# Tuning a helical minibinder against riboflavin synthase

The starting design is a 67-residue helical minibinder that has no reliable modelled position on its target, a bacterial riboflavin synthase (Terrabacteria group).

Target sequence: MFTGIVQETGKLQNRIEGATKYQLKISADKVLIDIKKGDSIAVNGVCLTVVDFDSSSFTADVMPETLNSTNLSDLKSSSIINLEQSLRMNDFVGGHFVTGHVDGTAVLRDIKREKNAHLLQLVCSDNLTQYIVKKGSAALNGVSLTVMDIKENILTISLIPETWSSTNFKYIKRGDRINIEADILGKYVLKLLGKDRNQVKSGSNNSSITADFLKKNGFY

Starting binder: DDNEELKEILQILLAQYKKHYPKDYKPVKEVFEKYKNDKDILEKFLLFLAKKLKDKGFNFFIFDIFF

Backbone model:
């Protein structure tokens, strides 16, 4: 589990093709602190298991399906990678839960600079957009960001200067694939409220069971 | 799989709940242990913990959009 706050960027040193899986060797510094074999690191928002490390790098296994379904297959030698060490139970400070299980990729359509921000427009699949809402959260390359707008399959994100400068977003170009994870709390809230697009037929209130549970526990 | 991801989230939230609601922790943890294999109850438990932690300053933007 991750926060969506990138700790540092690293660089791909090497990709090694094995018999059943691939290995990525990635330069790092901060995410190596107290690292152990079997720990998880988010690599552009993809949860990977550490199989080896030294003082300046770690090696992680990646399955072919994960490589092909994410932007990890686009990585080249010296590619800049967003890195986050997995949460320890006492380190959580609130906000967006990032699982490291990427829901898909979106294609960068456009970048505009507006005053003190960069506006990104991304083309998403319909399956991905059902869990993305305006003013909600999504993780892009492992960075938790607020959704400025979502219309059809076009996602709009505003990046503040610190996020732009401290992550790999300053290196992205039109046509690049960006890993996206929808907010997992949003998925559970939508499920509990019965807001499936195919099941919303009347303007009925919350289900009596769901409303009673929420009311008993102080949500209303 | 899906149930294990939900359990991981709940364990993290329960650790925070222990810090912020120490007097209420034991009965809340017992509810989690009793129903840890019931996904529907665990999903409702997730919303309960998120709300309680929001009252302590945790920010869960999704609740502001839907409630």
């Amino acid at each position: 589990m991750f926060t969506g706050i990138v700790q540092e960027t690293g660089k791909l040193q090497n990709r090694i093709e094995g018999a059943t899986k691939y290995q990525l060797k990635i330069s790092a510094d901060k995410v190596l602190i107290d690292i152990k074999k079997g720990d998880s690191i988010a690599v552009n928002g993809v949860c990977l298991t550490v199989v080896d490390f030294d003082s300046s790098s770690f090696t992680a296994d990646v399955m072919p399906e994960t490589l092909n379904s994410t932007n990890l297959s686009d990585l080249k030698s010296s590619s800049i990678i967003n890195l986050e060490q997995s949460l320890r139970m006492n380190d959580f400070v609130g906000g967006h839960f990032v699982t490291g299980h990427v829901d898909g990729t979106a294609v960068l359509r456009d970048i505009k600079r507006e005053k003190n921000a960069h506006l990104l427009q991304l083309v998403c699949s319909d399956n991905l957009t059902q869990y993305i809402v305006k003013k909600g959260s999504a993780a892009l390359n492992g960075v938790s960001l607020t959704v400025m707008d979502i219309k059809e399959n076009i996602l709009t994100i505003s990046l503040i200067p610190e996020t732009w400068s401290s992550t790999n977003f300053k290196y992205i170009k039109r046509g690049d694939r960006i890993n996206i994870e929808a907010d997992i709390l949003g998925k559970y809230v939508l499920k509990l409220l019965g807001k499936d697009r195919n099941q919303v037929k009347s303007g009925s209130n919350n289900s009596s069971i769901t409303a009673d549970f929420l009311k008993k526990n102080g949500f209303y | 799989d899906d149930n294990e991801e939900l359990k991981e989230i709940l364990q993290i939230l329960l650790a925070q709940y222990k810090k912020h609601y120490p007097k209420d922790y034991k009965p809340v943890k017992e509810v989690f242990e009793k129903y840890k294999n019931d996904k529907d109850i665990l999903e409702k438990f997730l919303l309960f913990l998120a709300k309680k932690l929001k009252d302590k300053g945790f920010n869960f933007f999704i609740f502001d959009i839907f409630f």

Every complex here is a computer model, and every outcome is a prediction, not a measurement. Each round makes substitutions in the template, meaning the best binder so far.

## Round 1

As long as lysine 44 to tyrosine is included, the binder is predicted to outbind the starting design. It now settles into a defined position, with Tyr44, on its third helix, against target Leu192. An aromatic ring probably covers this greasy spot better than a flexible, charged lysine. This becomes the template.

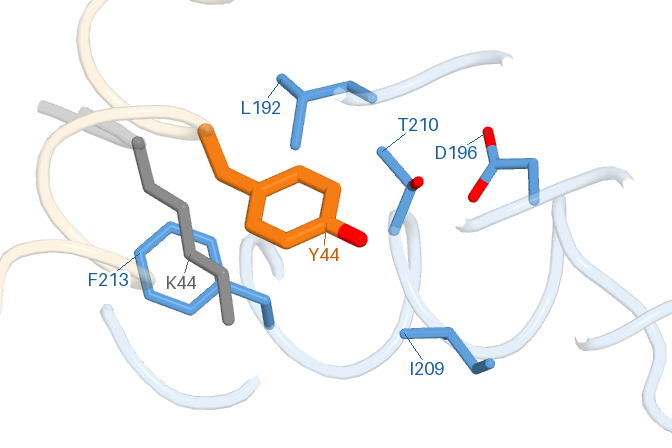
Lysine 44 to tyrosine near target Leu192, Thr210 and Phe213, with the old side chain gray, the new one orange and target residues blue. In every panel, a dashed line is a polar contact in that particular model; some don't hold up in repeat predictions, and the text doesn't count them.

## Round 2

Swap in leucine 6 to lysine, glutamate 8 to aspartate and phenylalanine 48 to leucine, and the binder ends up far weaker in the prediction, with no dependable placement. In the template, Leu6 touches target Tyr188, Glu8 hydrogen-bonds to the backbone of target Met1, and Phe48 meets target Phe219. Added charge, shorter reach or a lost ring could each be responsible.

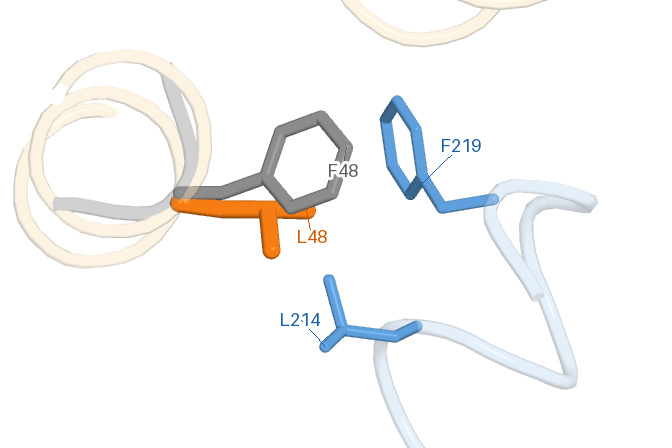
Phenylalanine 48 to leucine, overlaid on the earlier pose beside target Leu214 and Phe219.

## Round 3

With isoleucine 9 to valine, proline 22 to threonine and tyrosine 44 to lysine, the binder likely ranks far below the template, and its position again becomes uncertain. Pro22 has no consistent contact, but Ile9 normally nestles against target Met1, Phe97 and Ile184. Undoing round 1 is the obvious suspect, though trimming Ile9 may contribute.

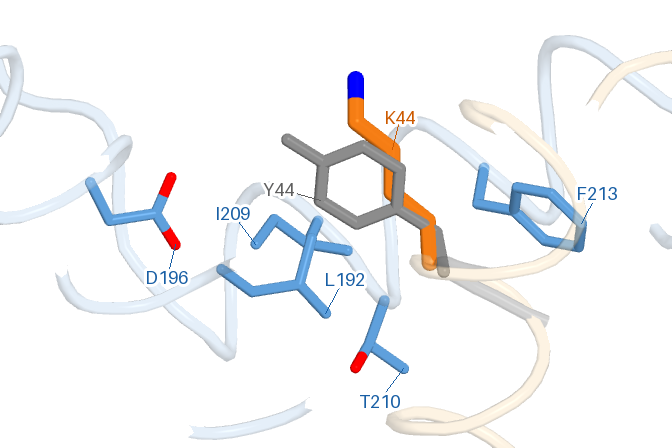
Tyrosine 44 to lysine near target Leu192, Thr210 and Phe213.

## Round 4

Provided isoleucine 62 to valine is included, the binder should outbind the template in the model. This fourth-helix residue keeps target Leu185 and Gly186 and adds Val189, while binder Tyr44 picks up target Thr210. Losing one carbon may let the helices sit closer. Val62 is carried forward.

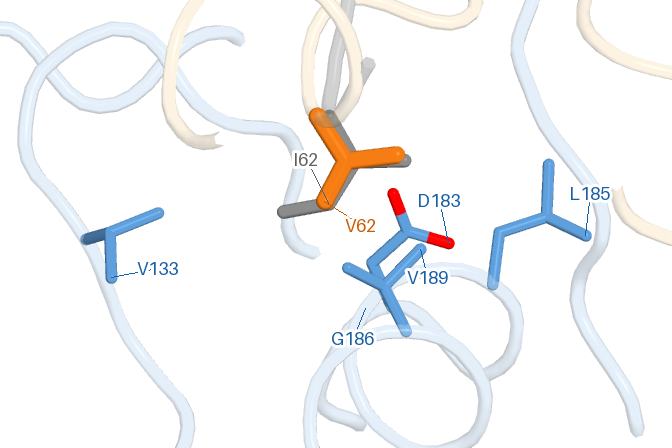
Isoleucine 62 to valine beside target Leu185, Gly186 and Val189.

## Round 5

Swap in alanine 50 to methionine and the predicted binding weakens. Both residues touch target Leu185 from the third helix, but binder Phe60 now loses target Phe97, and binder Val62 trades target Val189 for Asp183. The longer side chain seems to disturb neighboring packing.

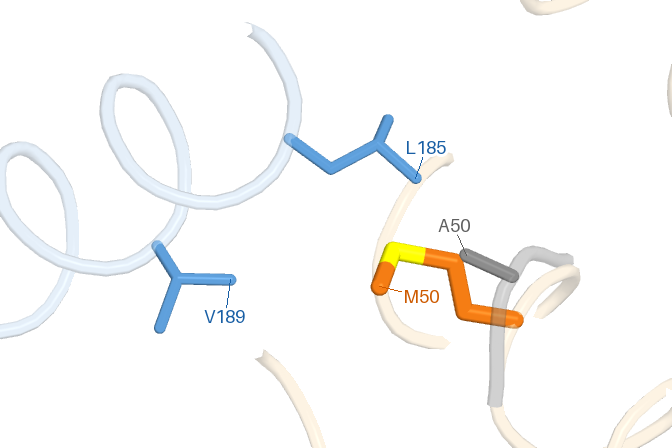
Alanine 50 to methionine near target Leu185 and Val189.

## Round 6

With proline 27 to lysine and glutamate 43 to leucine, the binder likely ranks below the template. Position 27, on the second helix, makes no lasting contact either way. Leu43 still lies against the target helix, but gives up Glu43's salt bridges to target Lys191 and Lys195, a plausible cost.

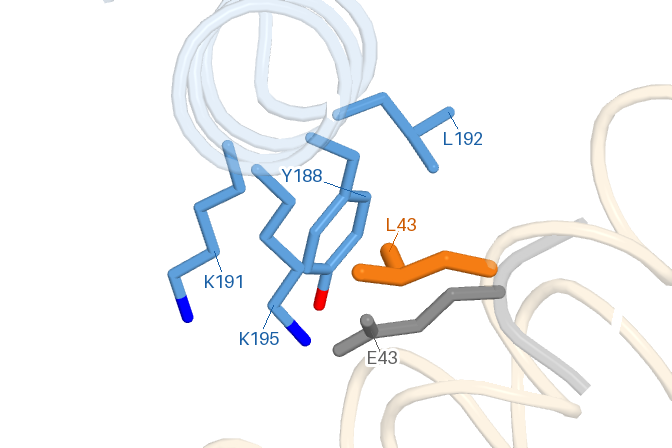
Glutamate 43 to leucine among target Tyr188, Lys191, Leu192 and Lys195.

## Round 7

As long as alanine 50 to valine is present, the binder is expected to underperform the template. Val50 no longer holds target Leu185, and the contacts with target Phe97 and Val189 lost in round 5 vanish again. Two larger residues faring worse suggests there is little room here.

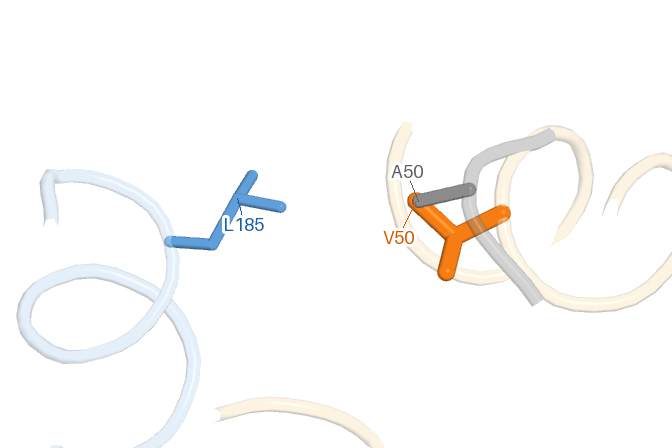
Alanine 50 to valine near target Leu185.

## Round 8

Swap in isoleucine 12 to methionine, proline 27 to lysine and valine 31 to phenylalanine, and the modelled binder ends up weaker. Met12 adds target Leu87, Phe31 adds target Asn217, and Lys27 grazes target Gly218 and Phe219, while binder Tyr35 loses target Phe213. These mostly added contacts don't explain the drop.

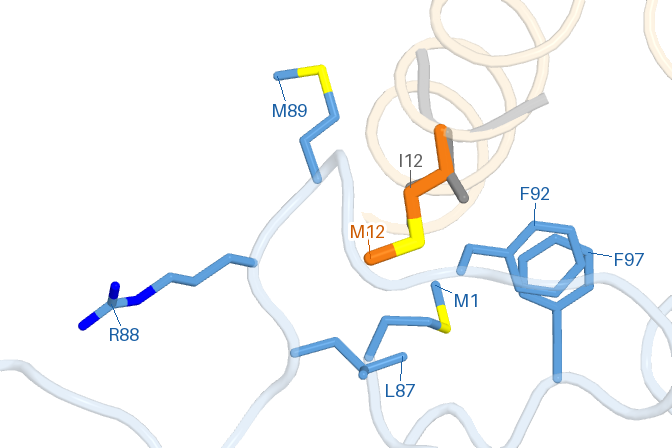
Isoleucine 12 to methionine near target Met1, Leu87, Phe92 and Phe97.

## Round 9

With aspartate 2 to alanine, the binder likely ranks alongside the template, which stays unchanged. Either residue only brushes target Tyr188 from the start of the first helix, so this charge appears dispensable.

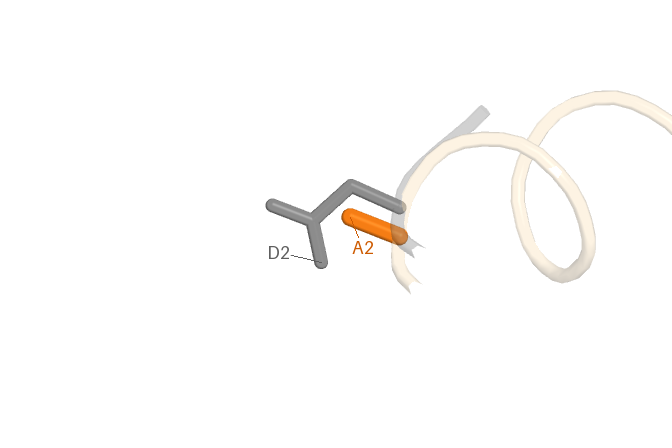
Aspartate 2 to alanine, with no target residue near enough to draw.

## Round 10

As long as proline 27 to lysine and phenylalanine 66 to tyrosine are included, the binder is predicted to outbind the template. Lys27 only skims target Asn217. Tyr66, on the fourth helix, keeps the ring's contacts with target Val189, Leu190 and Leu193, and binder Gln16 gains a hydrogen bond to the backbone of target Met89. Neither substitution can be credited alone, and both join the template.

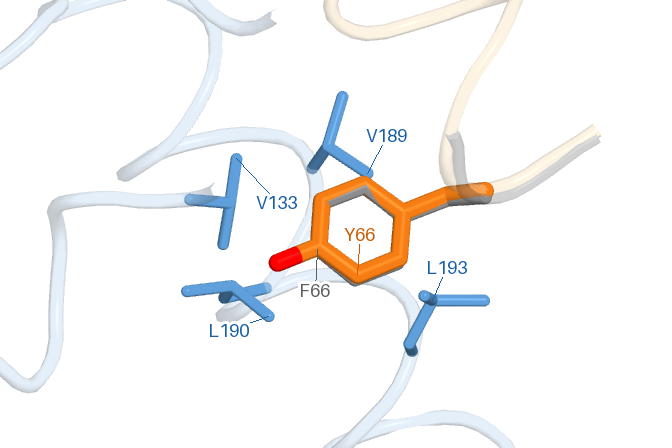
Phenylalanine 66 to tyrosine beside target Val189, Leu190 and Leu193.

## Round 11

Swap in leucine 47 to valine and tyrosine 66 to phenylalanine, and the computed binding is weaker. The shorter Val47, on the third helix, keeps target Val189 and Leu192 but loses Tyr188. Phe66 packs as the tyrosine does, yet binder Gln16's bond to target Met89 disappears. Either substitution could carry the cost.

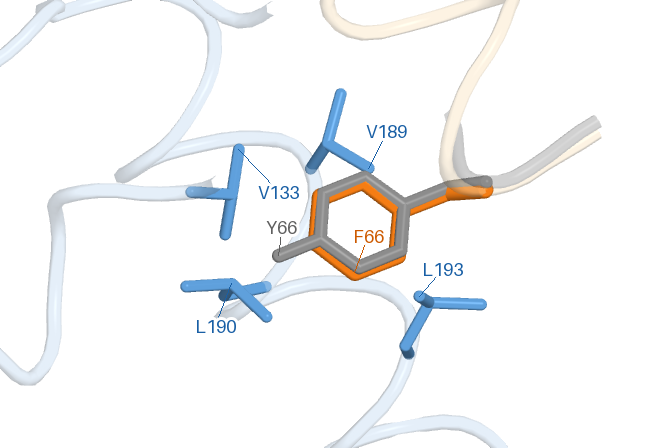
Tyrosine 66 to phenylalanine beside target Val189, Leu190 and Leu193.

## Round 12

With glutamate 5 to glycine, the binder is predicted to rank far below the template. Glu5 rests on target Thr99 and hydrogen-bonds to target His101, and glycine does neither. Glycine also tends to loosen helices, which may explain why binder Ile12, further along the first helix, loses target Phe92.

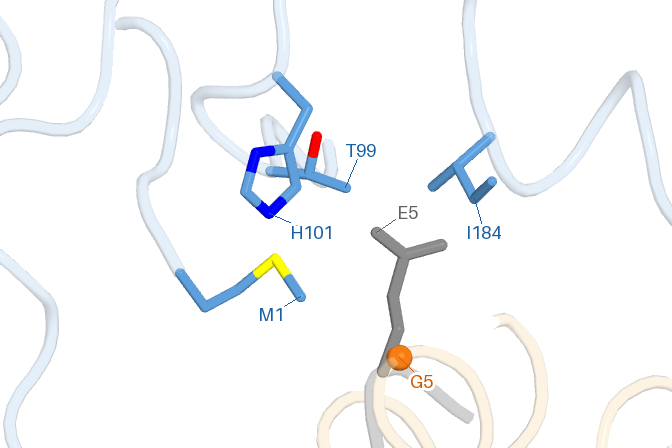
Glutamate 5 to glycine near target Thr99 and His101.

## Round 13

Provided leucine 46 to serine is included, the binder is expected to underperform the template. Leu46 leans on target Tyr188, whereas the small, polar serine hardly reaches it. Binder Ala50 also loses target Leu185, and binder Val62 loses target Gly186. Leucine's nonpolar bulk probably supports this whole patch.

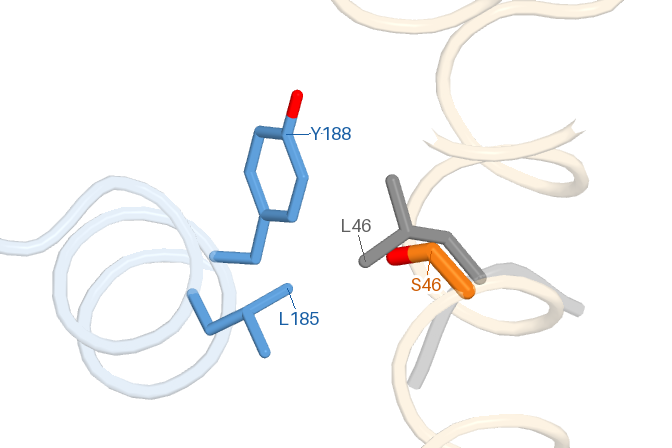
Leucine 46 to serine near target Leu185 and Tyr188.

## Round 14

Swap in aspartate 40 to asparagine and tyrosine 66 to histidine, and the binder ends up far weaker in the model. The salt bridge from position 40 to target Lys195 becomes a hydrogen bond from a neutral amide. The smaller, more polar His66 keeps target Val189 and Leu193 but loses Leu190. Both changes plausibly hurt.

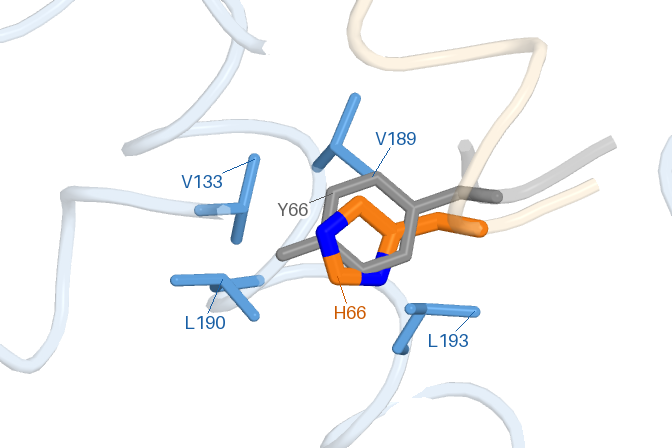
Tyrosine 66 to histidine near target Val189, Leu190 and Leu193.

## Round 15

With glutamate 5 to aspartate and glutamate 43 to leucine, the binder likely ranks below the template. Asp5 preserves the hydrogen bond to target His101. Leu43 gains packing but forfeits the salt bridge to target Lys191, and binder Leu47 loses target Tyr188 and Val189. Together with round 6, this hints that position 43 wants an acid, though it is never changed alone.

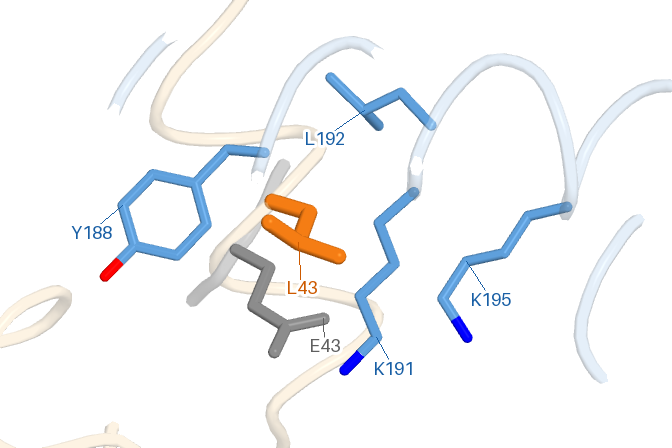
Glutamate 43 to leucine beside target Tyr188, Lys191, Leu192 and Lys195.

## Round 16

As long as leucine 46 to arginine is included, the binder is predicted to fall far short of the template. Leucine's contact with target Tyr188 gives way to a complex with no trustworthy arrangement. Like serine, arginine puts polarity into a nonpolar patch, and its charge and length probably make the mismatch worse.

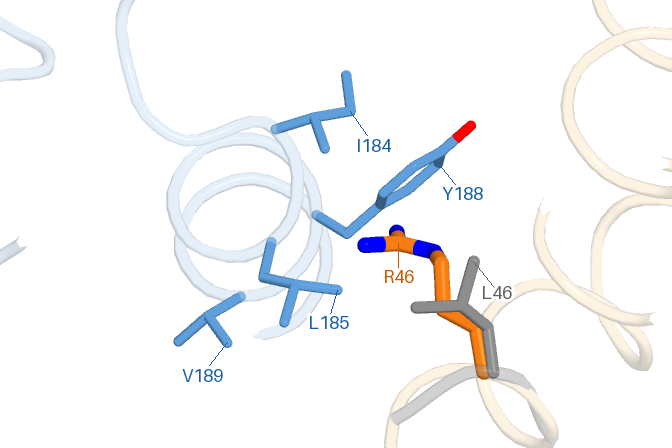
Leucine 46 to arginine, overlaid on the earlier pose near target Ile184, Leu185, Tyr188 and Val189.

## Round 17

Swap in valine 31 to phenylalanine, isoleucine 41 to valine and leucine 47 to valine, and the predicted binding strengthens. Phe31 extends from target Phe219 to Leu214 and Asn217, and Val41 keeps target Phe213. Val47 retains target Tyr188, Val189 and Leu192 and adds Thr210. Phe31 and Val47 each appear in an earlier losing combination, so context may matter, and none of the three is isolated. All are kept.

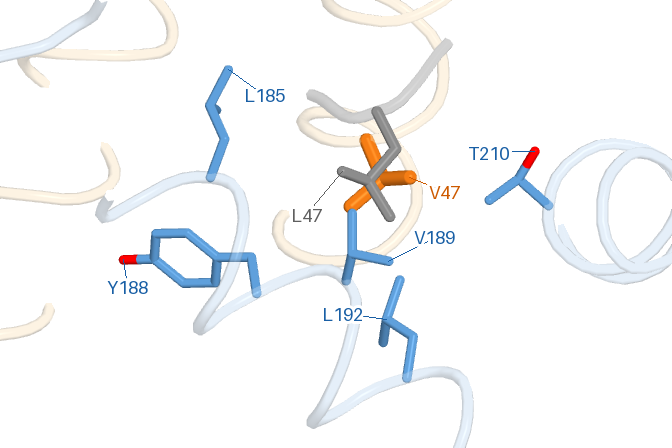
Leucine 47 to valine among target Tyr188, Val189, Leu192 and Thr210.

## What this target wants

The round 17 design is the best overall, with a confidently modelled interface and far better predicted binding than the start. It carries Lys27, Phe31, Val41, Tyr44, Val47, Val62 and Tyr66.

Final binder: DDNEELKEILQILLAQYKKHYPKDYKKVKEFFEKYKNDKDVLEYFLVFLAKKLKDKGFNFFVFDIYF

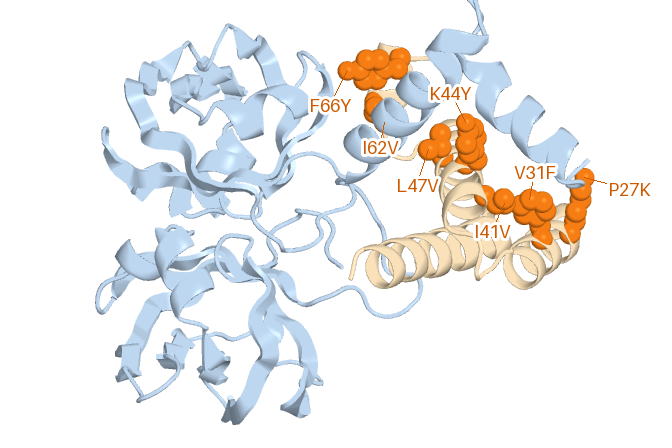
The final complex, with the target pale blue, the binder pale orange and side chains that differ from the start as orange spheres.

The predictions favor close nonpolar packing along the target helix from Leu185 to Leu193. On the binder, that means tyrosine at 44, leucine at 46, a small alanine at 50, valine at 62 and a six-membered aromatic ring at 66. Binder Phe31, Phe45 and Phe48 cover target Leu214 and Phe219, while binder Ile9, Ile12 and Phe60 gather around target Phe97.

The favored designs also keep binder Glu5 bonded to target His101 and, on less direct evidence, the acidic Asp40 and Glu43 facing target Lys191 and Lys195. The models argue against glycine at binder position 5, lysine at 44, polar or charged residues at 46 and extra bulk at 50.